Designing a nanobody against a BolA family protein

The target is a BolA family transcriptional regulator from Gammaproteobacteria.

Target sequence: MNEQDLMQRIKEIYPDAEISVAGESCSFEVNVTTPAFADMKSLQRQRSILTLFNQEIASGELHALTIRAKTPDEVAAS

The binder is a nanobody with this starting sequence: QVQLVESVGGLVQPGDSLRLSCAASGPFFSYLDVAWFRQVPGKEREFVSHISADGGTNYADSVEGRFTISRDSAKRTVYLQMNTLAPEDTAAYYCAATIYVDDDYDKASQYVSWGQGTLVTVSS

Predicted structure:
């Protein structure tokens, strides 16, 4: 699992998202910014991204995935 | 890795209660949907109960009102309280988990992690 694979899978469900990925090997931190999150609670946002990696999480290929999921308005207000 | 470990089952009498537990390894517990399935040898797995990551619950008609599913985030554990047990509840019980399941929470194919199973026997 690498940064490009992470970004590609997320882009498939959120094609307008601004994505940054940090981390290495099996532990990553992902920032995803898209207006599509506006009607979603934080847990819903996080699970929509985590489910893309169900197999890697179950097998242990992916040890940790920290997700920061915000709308552009939420990013601007911080 | 998501590893699921069920508690030891047991041999009980009709009308007795038994509580099963399913402990999950790793940091993803708070995102997991967890279900219990049961299987009698020679038959397909039967859905028993489901609990979503946010606490919503679902039950098979055959156990509703007798069984209660719950989760404890501090212990990373899901419980199945089985009351008023009957001989037809005799089976191997399996816990299963996945990050997300929607309407198909009662389909075994939706779950990516499985426990080894624990035997519950209700005498006749």
């Amino acid at each position: 699992m690498n940064e490009q694979d992470l970004m590609q899978r997320i882009k498939e469900i959120y094609p307008d998202a601004e994505i940054s990925v940090a981390g290495e090997s099996c532990s990553f931190e992902v920032n995803v910014t898209t207006p599509a999150f506006a009607d979603m609670k934080s847990l819903q946002r996080q699970r929509s991204i985590l489910t893309l990696f169900n197999q890697e999480i179950a097998s242990g290929e992916l040890h940790a995935l920290t997700i920061r999921a915000k709308t552009p308005d939420e990013v601007a207000a911080s | 890795q998501v590893q699921l470990v069920e508690s030891v089952g047991g041999l009980v009498q009709p009308g007795d209660s038994l509580r099963l537990s399913c402990a999950a390894s790793g940091p993803f517990f708070s995102y997991l949907d967890v279900a219990w399935f049961r299987q009698v040898p020679g038959k397909e797995r039967e859905f028993v109960s489901h609990i979503s990551a946010d606490g919503g619950t679902n039950y098979a008609d055959s156990v509703e009102g007798r069984f209660t599913i719950s989760r404890d985030s501090a212990k990373r554990t899901v419980y199945l309280q089985m009351n008023t047990l009957a001989p037809e509840d005799t089976a191997a019980y399996y816990c299963a988990a996945t990050i997300y399941v929607d309407d198909d929470y009662d389909k075994a194919s939706q779950y990516v992690s499985w426990g080894q199973g624990t035997l519950v026997t209700v005498s006749s």

The site on the target runs through a helical stretch from Leu43 to Ser59, a loop containing Leu62 and His63, and a strand with Ala64 and Leu65. It mixes hydrophobic residues such as Leu50 and Ile57 with polar ones such as Arg47, Thr51 and Asn54.

All structures here are models, so every effect on binding is a prediction rather than a measurement. Each trial makes one mutation in the template, the best nanobody so far. Residues are numbered sequentially along each chain, without an antibody numbering scheme.

Trial 1. Problem: What happens with D33Y in CDR1? Solution: The mutant ranks far lower. The binder's Asp33 forms a salt bridge with the target's Arg47, whereas the tyrosine version yields no reliable model of the complex. Tyrosine is bulky and uncharged, and either property could disrupt the pairing. Asp33 stays.

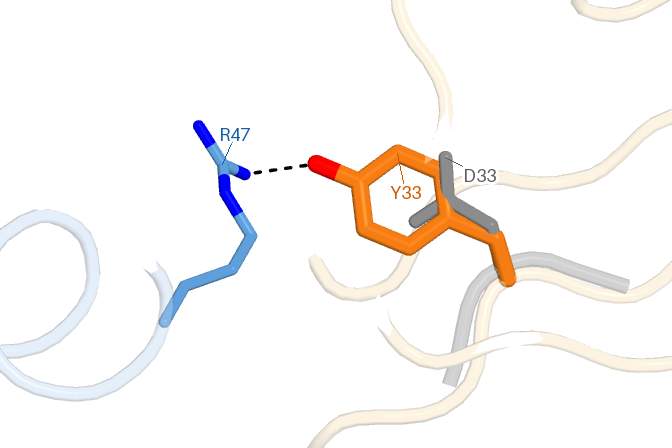
D33Y beside Arg47, with the old side chain in gray, the new one in orange and target residues in blue. Dashes in these pictures mark polar contacts in a single prediction; only those that persist from model to model count as bonds in the text.

Trial 2. Problem: How does Y31V, also in CDR1, fare? Solution: It is predicted to be harmful. Tyr31 lies against the target's Leu43, Gln46, Arg47 and Leu50, and its backbone hydrogen-bonds to Arg47. With valine, the nanobody's placement becomes uncertain, probably because a short side chain cannot span that surface. The template keeps its tyrosine.

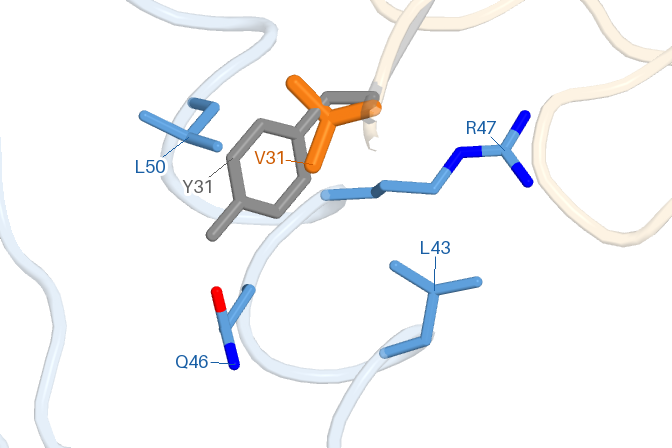
Y31V with the target's Leu43, Gln46, Arg47 and Leu50.

Trial 3. Problem: What does F28L do to the same loop? Solution: The predicted effect is strongly negative. Phe28 nestles among the target's Leu50, Ile57, His63 and Ala64, but the leucine mutant cannot be positioned with confidence. Leucine is still hydrophobic, which suggests that the ring's size or flat shape matters. The mutation is dropped.

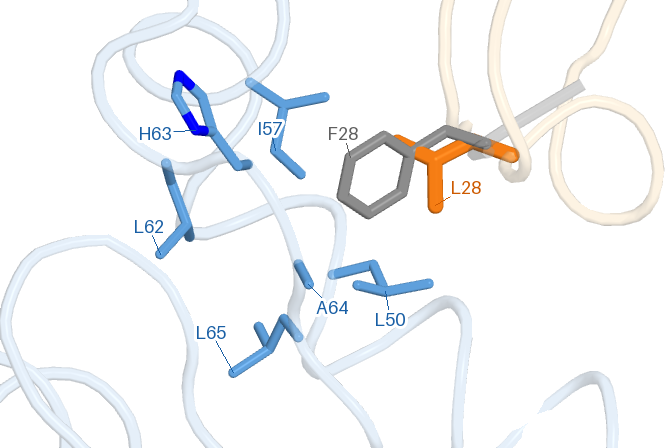
F28L among target residues including Leu50, Ile57, His63 and Ala64.

Trial 4. Problem: How does the design respond to Y31R? Solution: It ranks much lower and is set aside. Tyrosine's contacts along the target helix give way to an uncertain binding mode. Arginine has length but lacks an aromatic ring, and its positive charge may be unwelcome near the target's Arg47.

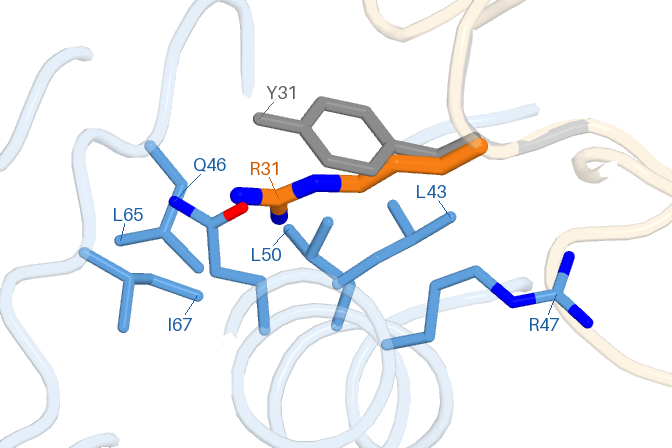
Y31R laid onto the earlier design's pose, with target residues including Leu43, Gln46, Arg47 and Leu50.

Trial 5. Problem: What comes of Y100V in CDR3? Solution: This mutant ranks far higher and becomes the template. Tyr100 only grazes the target's Arg47, Thr51 and Asn54, while valine rests against Arg47 and Thr51. Next door, the binder's Ile99 trades a backbone hydrogen bond with Arg47 for one with Thr51 and loses its packing against Asn54. The compact side chain plausibly lets the loop sit more comfortably on the helix.

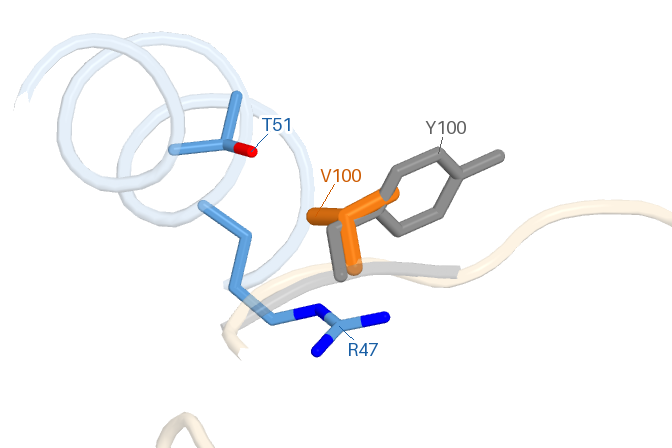
Y100V beside the target's Arg47 and Thr51.

Trial 6. Problem: Back in CDR1, what is the effect of Y31Q? Solution: It is predicted to be very harmful, so Tyr31 remains. Glutamine touches the target's Leu50 but gives up Leu43, Gln46 and Arg47, including the backbone hydrogen bond. Elsewhere, the binder's Ala53 and Val100 stop packing against Arg47, and Ile99 leaves Ile57. Pro27 does reach the target's His63, and Val100 gains a backbone hydrogen bond to Arg47, but these apparently cannot offset the ring's lost coverage.

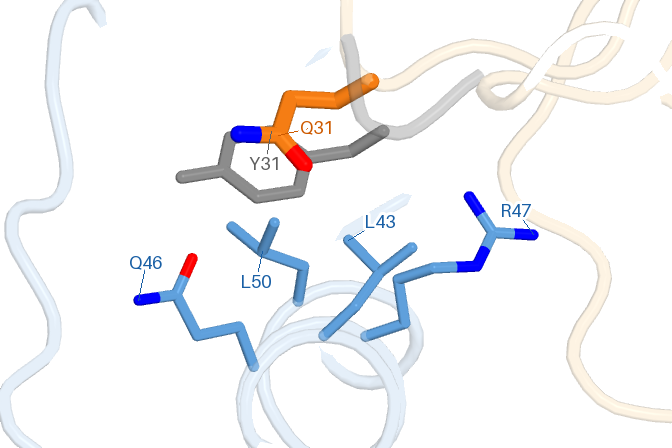
Y31Q with the target's Leu43, Gln46, Arg47 and Leu50.

Trial 7. Problem: Where does F28E leave the design? Solution: It ranks well below the template and is discarded. No dependable arrangement replaces phenylalanine's contacts with the target's Leu50, Ile57, His63 and Ala64. Besides removing the ring, the mutation puts a charge on a largely hydrophobic patch, where shedding water is likely to be costly.

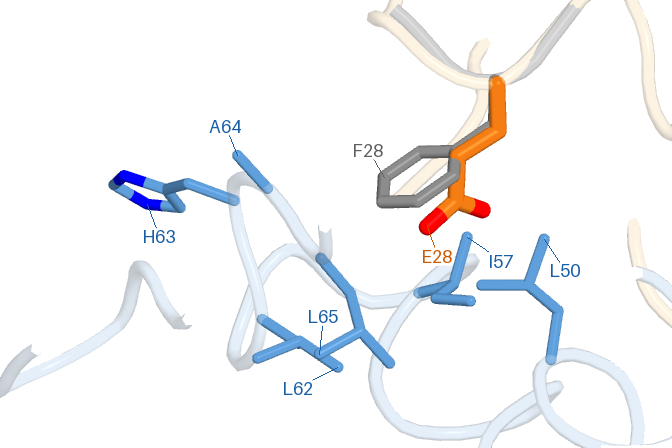
F28E laid onto the earlier design's pose, with target residues including Leu50, Ile57, His63 and Ala64.

Trial 8. Problem: How does I99L in CDR3 compare? Solution: The predicted effect is large and negative. Ile99 fits against the target's Arg47, Leu50, Thr51 and Ile57, with backbone hydrogen bonds to Thr51 and Asn54. Leucine leaves the complex poorly defined. The two side chains are isomers, so isoleucine's branch near the backbone may be what suits this spot. Ile99 is retained.

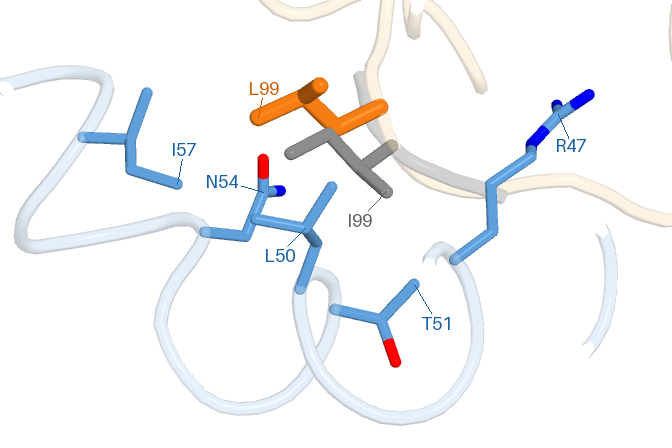
I99L with the target's Arg47, Leu50, Thr51, Asn54 and Ile57.

Trial 9. Problem: What follows from D33E in CDR1? Solution: The design ranks far lower, and the template is unchanged. Glutamate preserves the negative charge that pairs Asp33 with the target's Arg47, yet no trustworthy pose emerges. Charge alone seems insufficient, and one extra methylene may spoil the geometry.

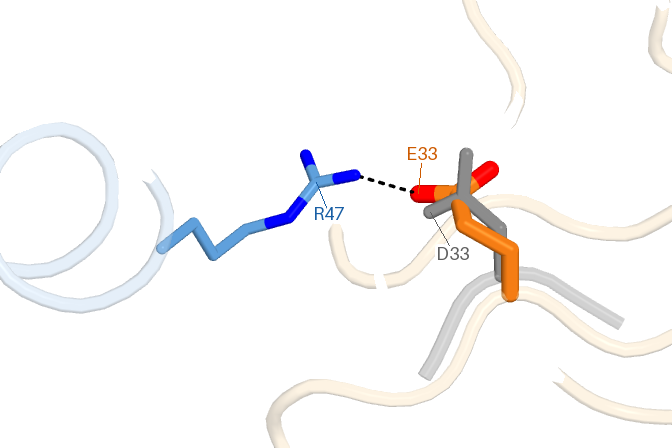
D33E beside the target's Arg47.

Trial 10. Problem: What about S113Y, at the end of CDR3? Solution: It is predicted to be highly harmful and is not kept. Ser113 just brushes the target's Ala58, and with tyrosine the docking becomes unreliable. So slight an original contact explains little, though a large ring may simply lack room.

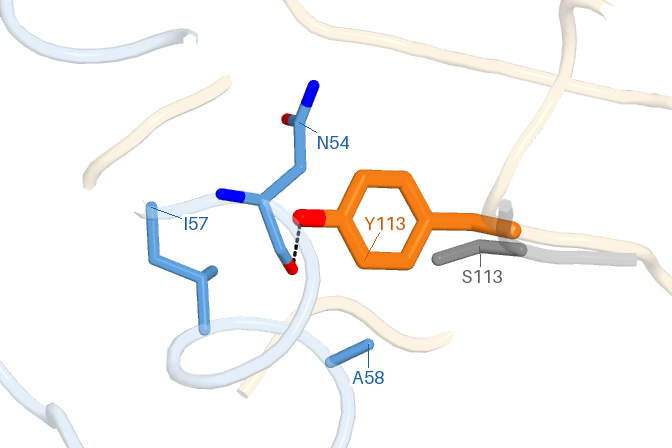
S113Y near the target's Asn54, Ile57 and Ala58.

Trial 11. Problem: What does A53P bring to CDR2? Solution: The mutation is predicted to be helpful and joins Y100V in the template. Alanine and proline both lean on the target's Arg47, so the contacts do not explain the gain. Proline restricts the backbone and might hold the loop in a suitable shape.

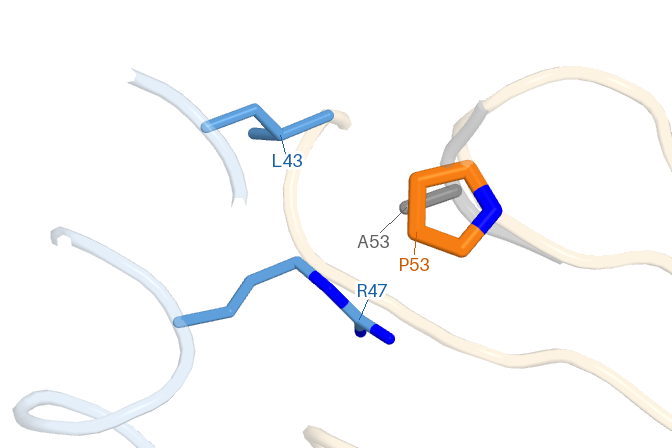
A53P near the target's Leu43 and Arg47.

Trial 12. Problem: How does Y31L perform in this template? Solution: It ranks much lower, leaving Tyr31 in place. Tyrosine covers the target's Leu43, Gln46, Arg47 and Leu50, while leucine gives no convincing complex. With valine, arginine and glutamine also ranking lower, the position appears to need something tyrosine offers, perhaps its broad ring or its hydroxyl.

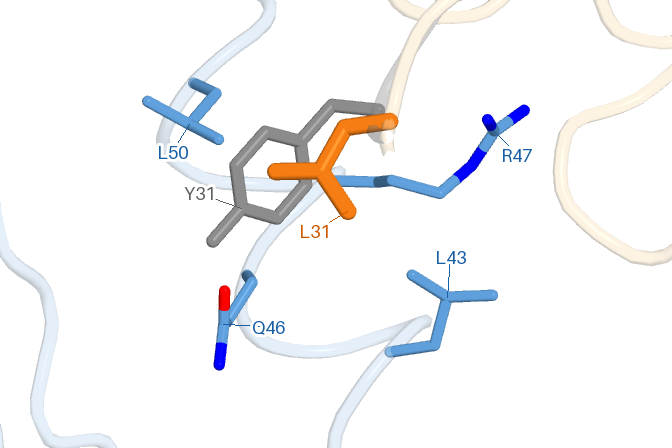
Y31L with the target's Leu43, Gln46, Arg47 and Leu50.

Trial 13. Problem: What is the result of F28I in CDR1? Solution: The predicted effect is sharply negative, and Phe28 stays. In this template the ring contacts the target's Ile57, His63 and Ala64. With isoleucine the pose is in doubt, as it is with leucine, suggesting again that a smaller aliphatic group cannot fill the ring's place.

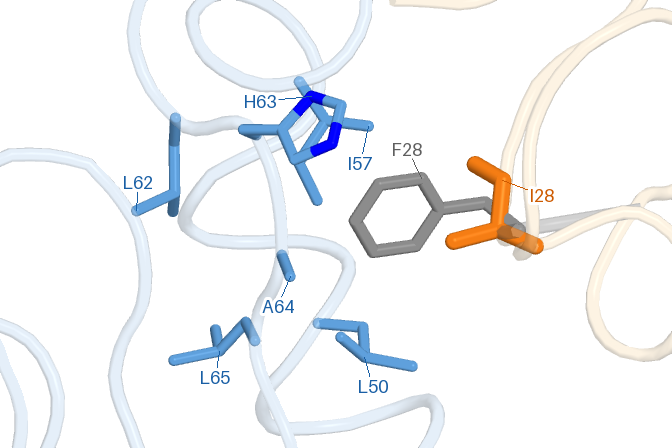
F28I among target residues including Ile57, His63 and Ala64.

Trial 14. Problem: How does D33N turn out? Solution: It ranks far below the template and is dropped. Asparagine is close to aspartate in size but cannot form the salt bridge with the target's Arg47, and the model finds no secure placement. Together with the tyrosine and glutamate mutants, this points to a need for both negative charge and short reach.

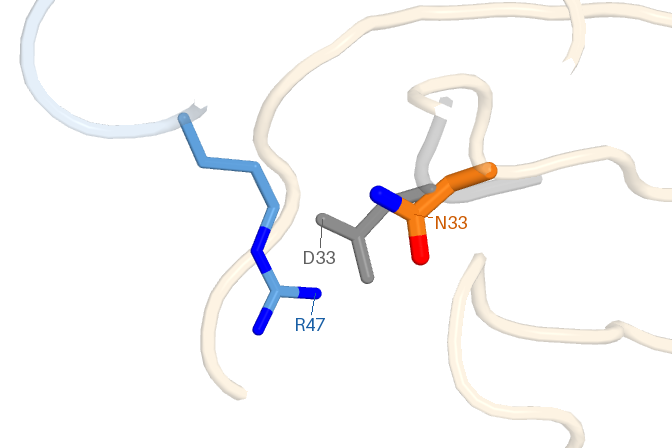
D33N beside the target's Arg47.

Trial 15. Problem: What does S113I do in CDR3? Solution: It is predicted to be harmless, ranking about level with the template, which keeps Ser113. Isoleucine makes fuller contact with the target's Ala58, while the binder's Pro27 reaches Ala64 and Phe28 regains Leu50. However, the binder's Val2 loses both its packing and its backbone hydrogen bond with Ala58. The gains and losses seem to cancel.

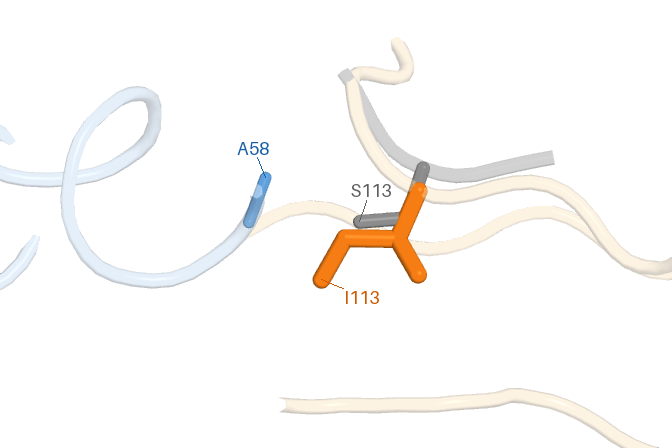
S113I beside the target's Ala58.

Trial 16. Problem: What happens with V101T in CDR3? Solution: The predicted effect is positive, and the mutation enters the template. Val101 has no consistent contact with the target, whereas threonine settles against Arg47 and Thr51. The binder's Val100 gives up packing against those two but gains a backbone hydrogen bond to Arg47. Phe28 adds contacts with the target's Leu50 and Leu62, and Val112 leaves Asn54. Threonine resembles valine in shape, so its hydroxyl may better suit these polar surroundings, although no hydrogen bond from it is evident.

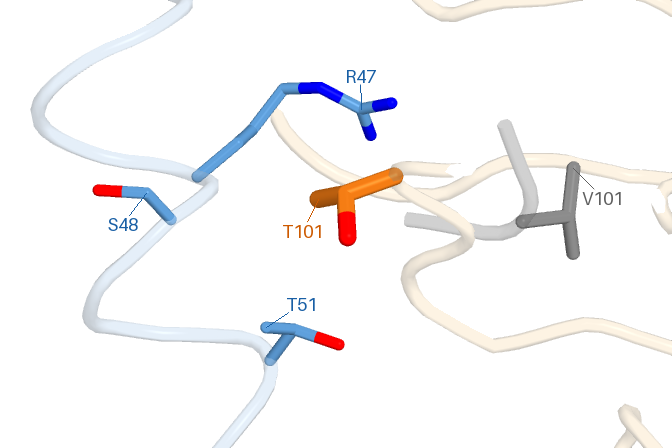
V101T with the old binder laid onto the new pose, beside the target's Arg47, Ser48 and Thr51.

The best design carries Y100V, A53P and V101T. It ranks far higher than the starting nanobody, and its interface is predicted with confidence.

Final sequence: QVQLVESVGGLVQPGDSLRLSCAASGPFFSYLDVAWFRQVPGKEREFVSHISPDGGTNYADSVEGRFTISRDSAKRTVYLQMNTLAPEDTAAYYCAATIVTDDDYDKASQYVSWGQGTLVTVSS

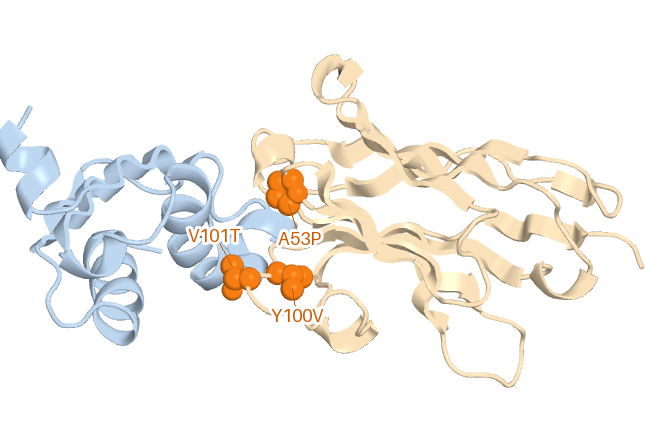
The final complex, with the target in pale blue, the binder in pale orange and the mutated side chains as orange spheres.

So what does this target want? The predictions favor a binder that surrounds the target's Arg47, with a short, negatively charged aspartate at binder position 33, proline at 53, and compact valine and threonine at 100 and 101. They also favor two aromatic anchors in CDR1: Tyr31 across the target's Leu43, Gln46, Arg47 and Leu50, and Phe28 in the patch formed by Leu50, Ile57, Leu62, His63 and Ala64.

Between these areas, the binder's branched Ile99 supplies hydrophobic contact and backbone hydrogen bonds to the target's Thr51 and Asn54. The binder's Gln1, Val2, Thr98 and Val112 complete the modeled interface but remain untested.

The predictions argue against non-aromatic replacements at binder positions 28 and 31, lengthening or neutralizing Asp33, and putting tyrosine at 100 or 113. Even the conservative swap to leucine at 99 is predicted to be very harmful, so shape appears to matter here as much as chemical class.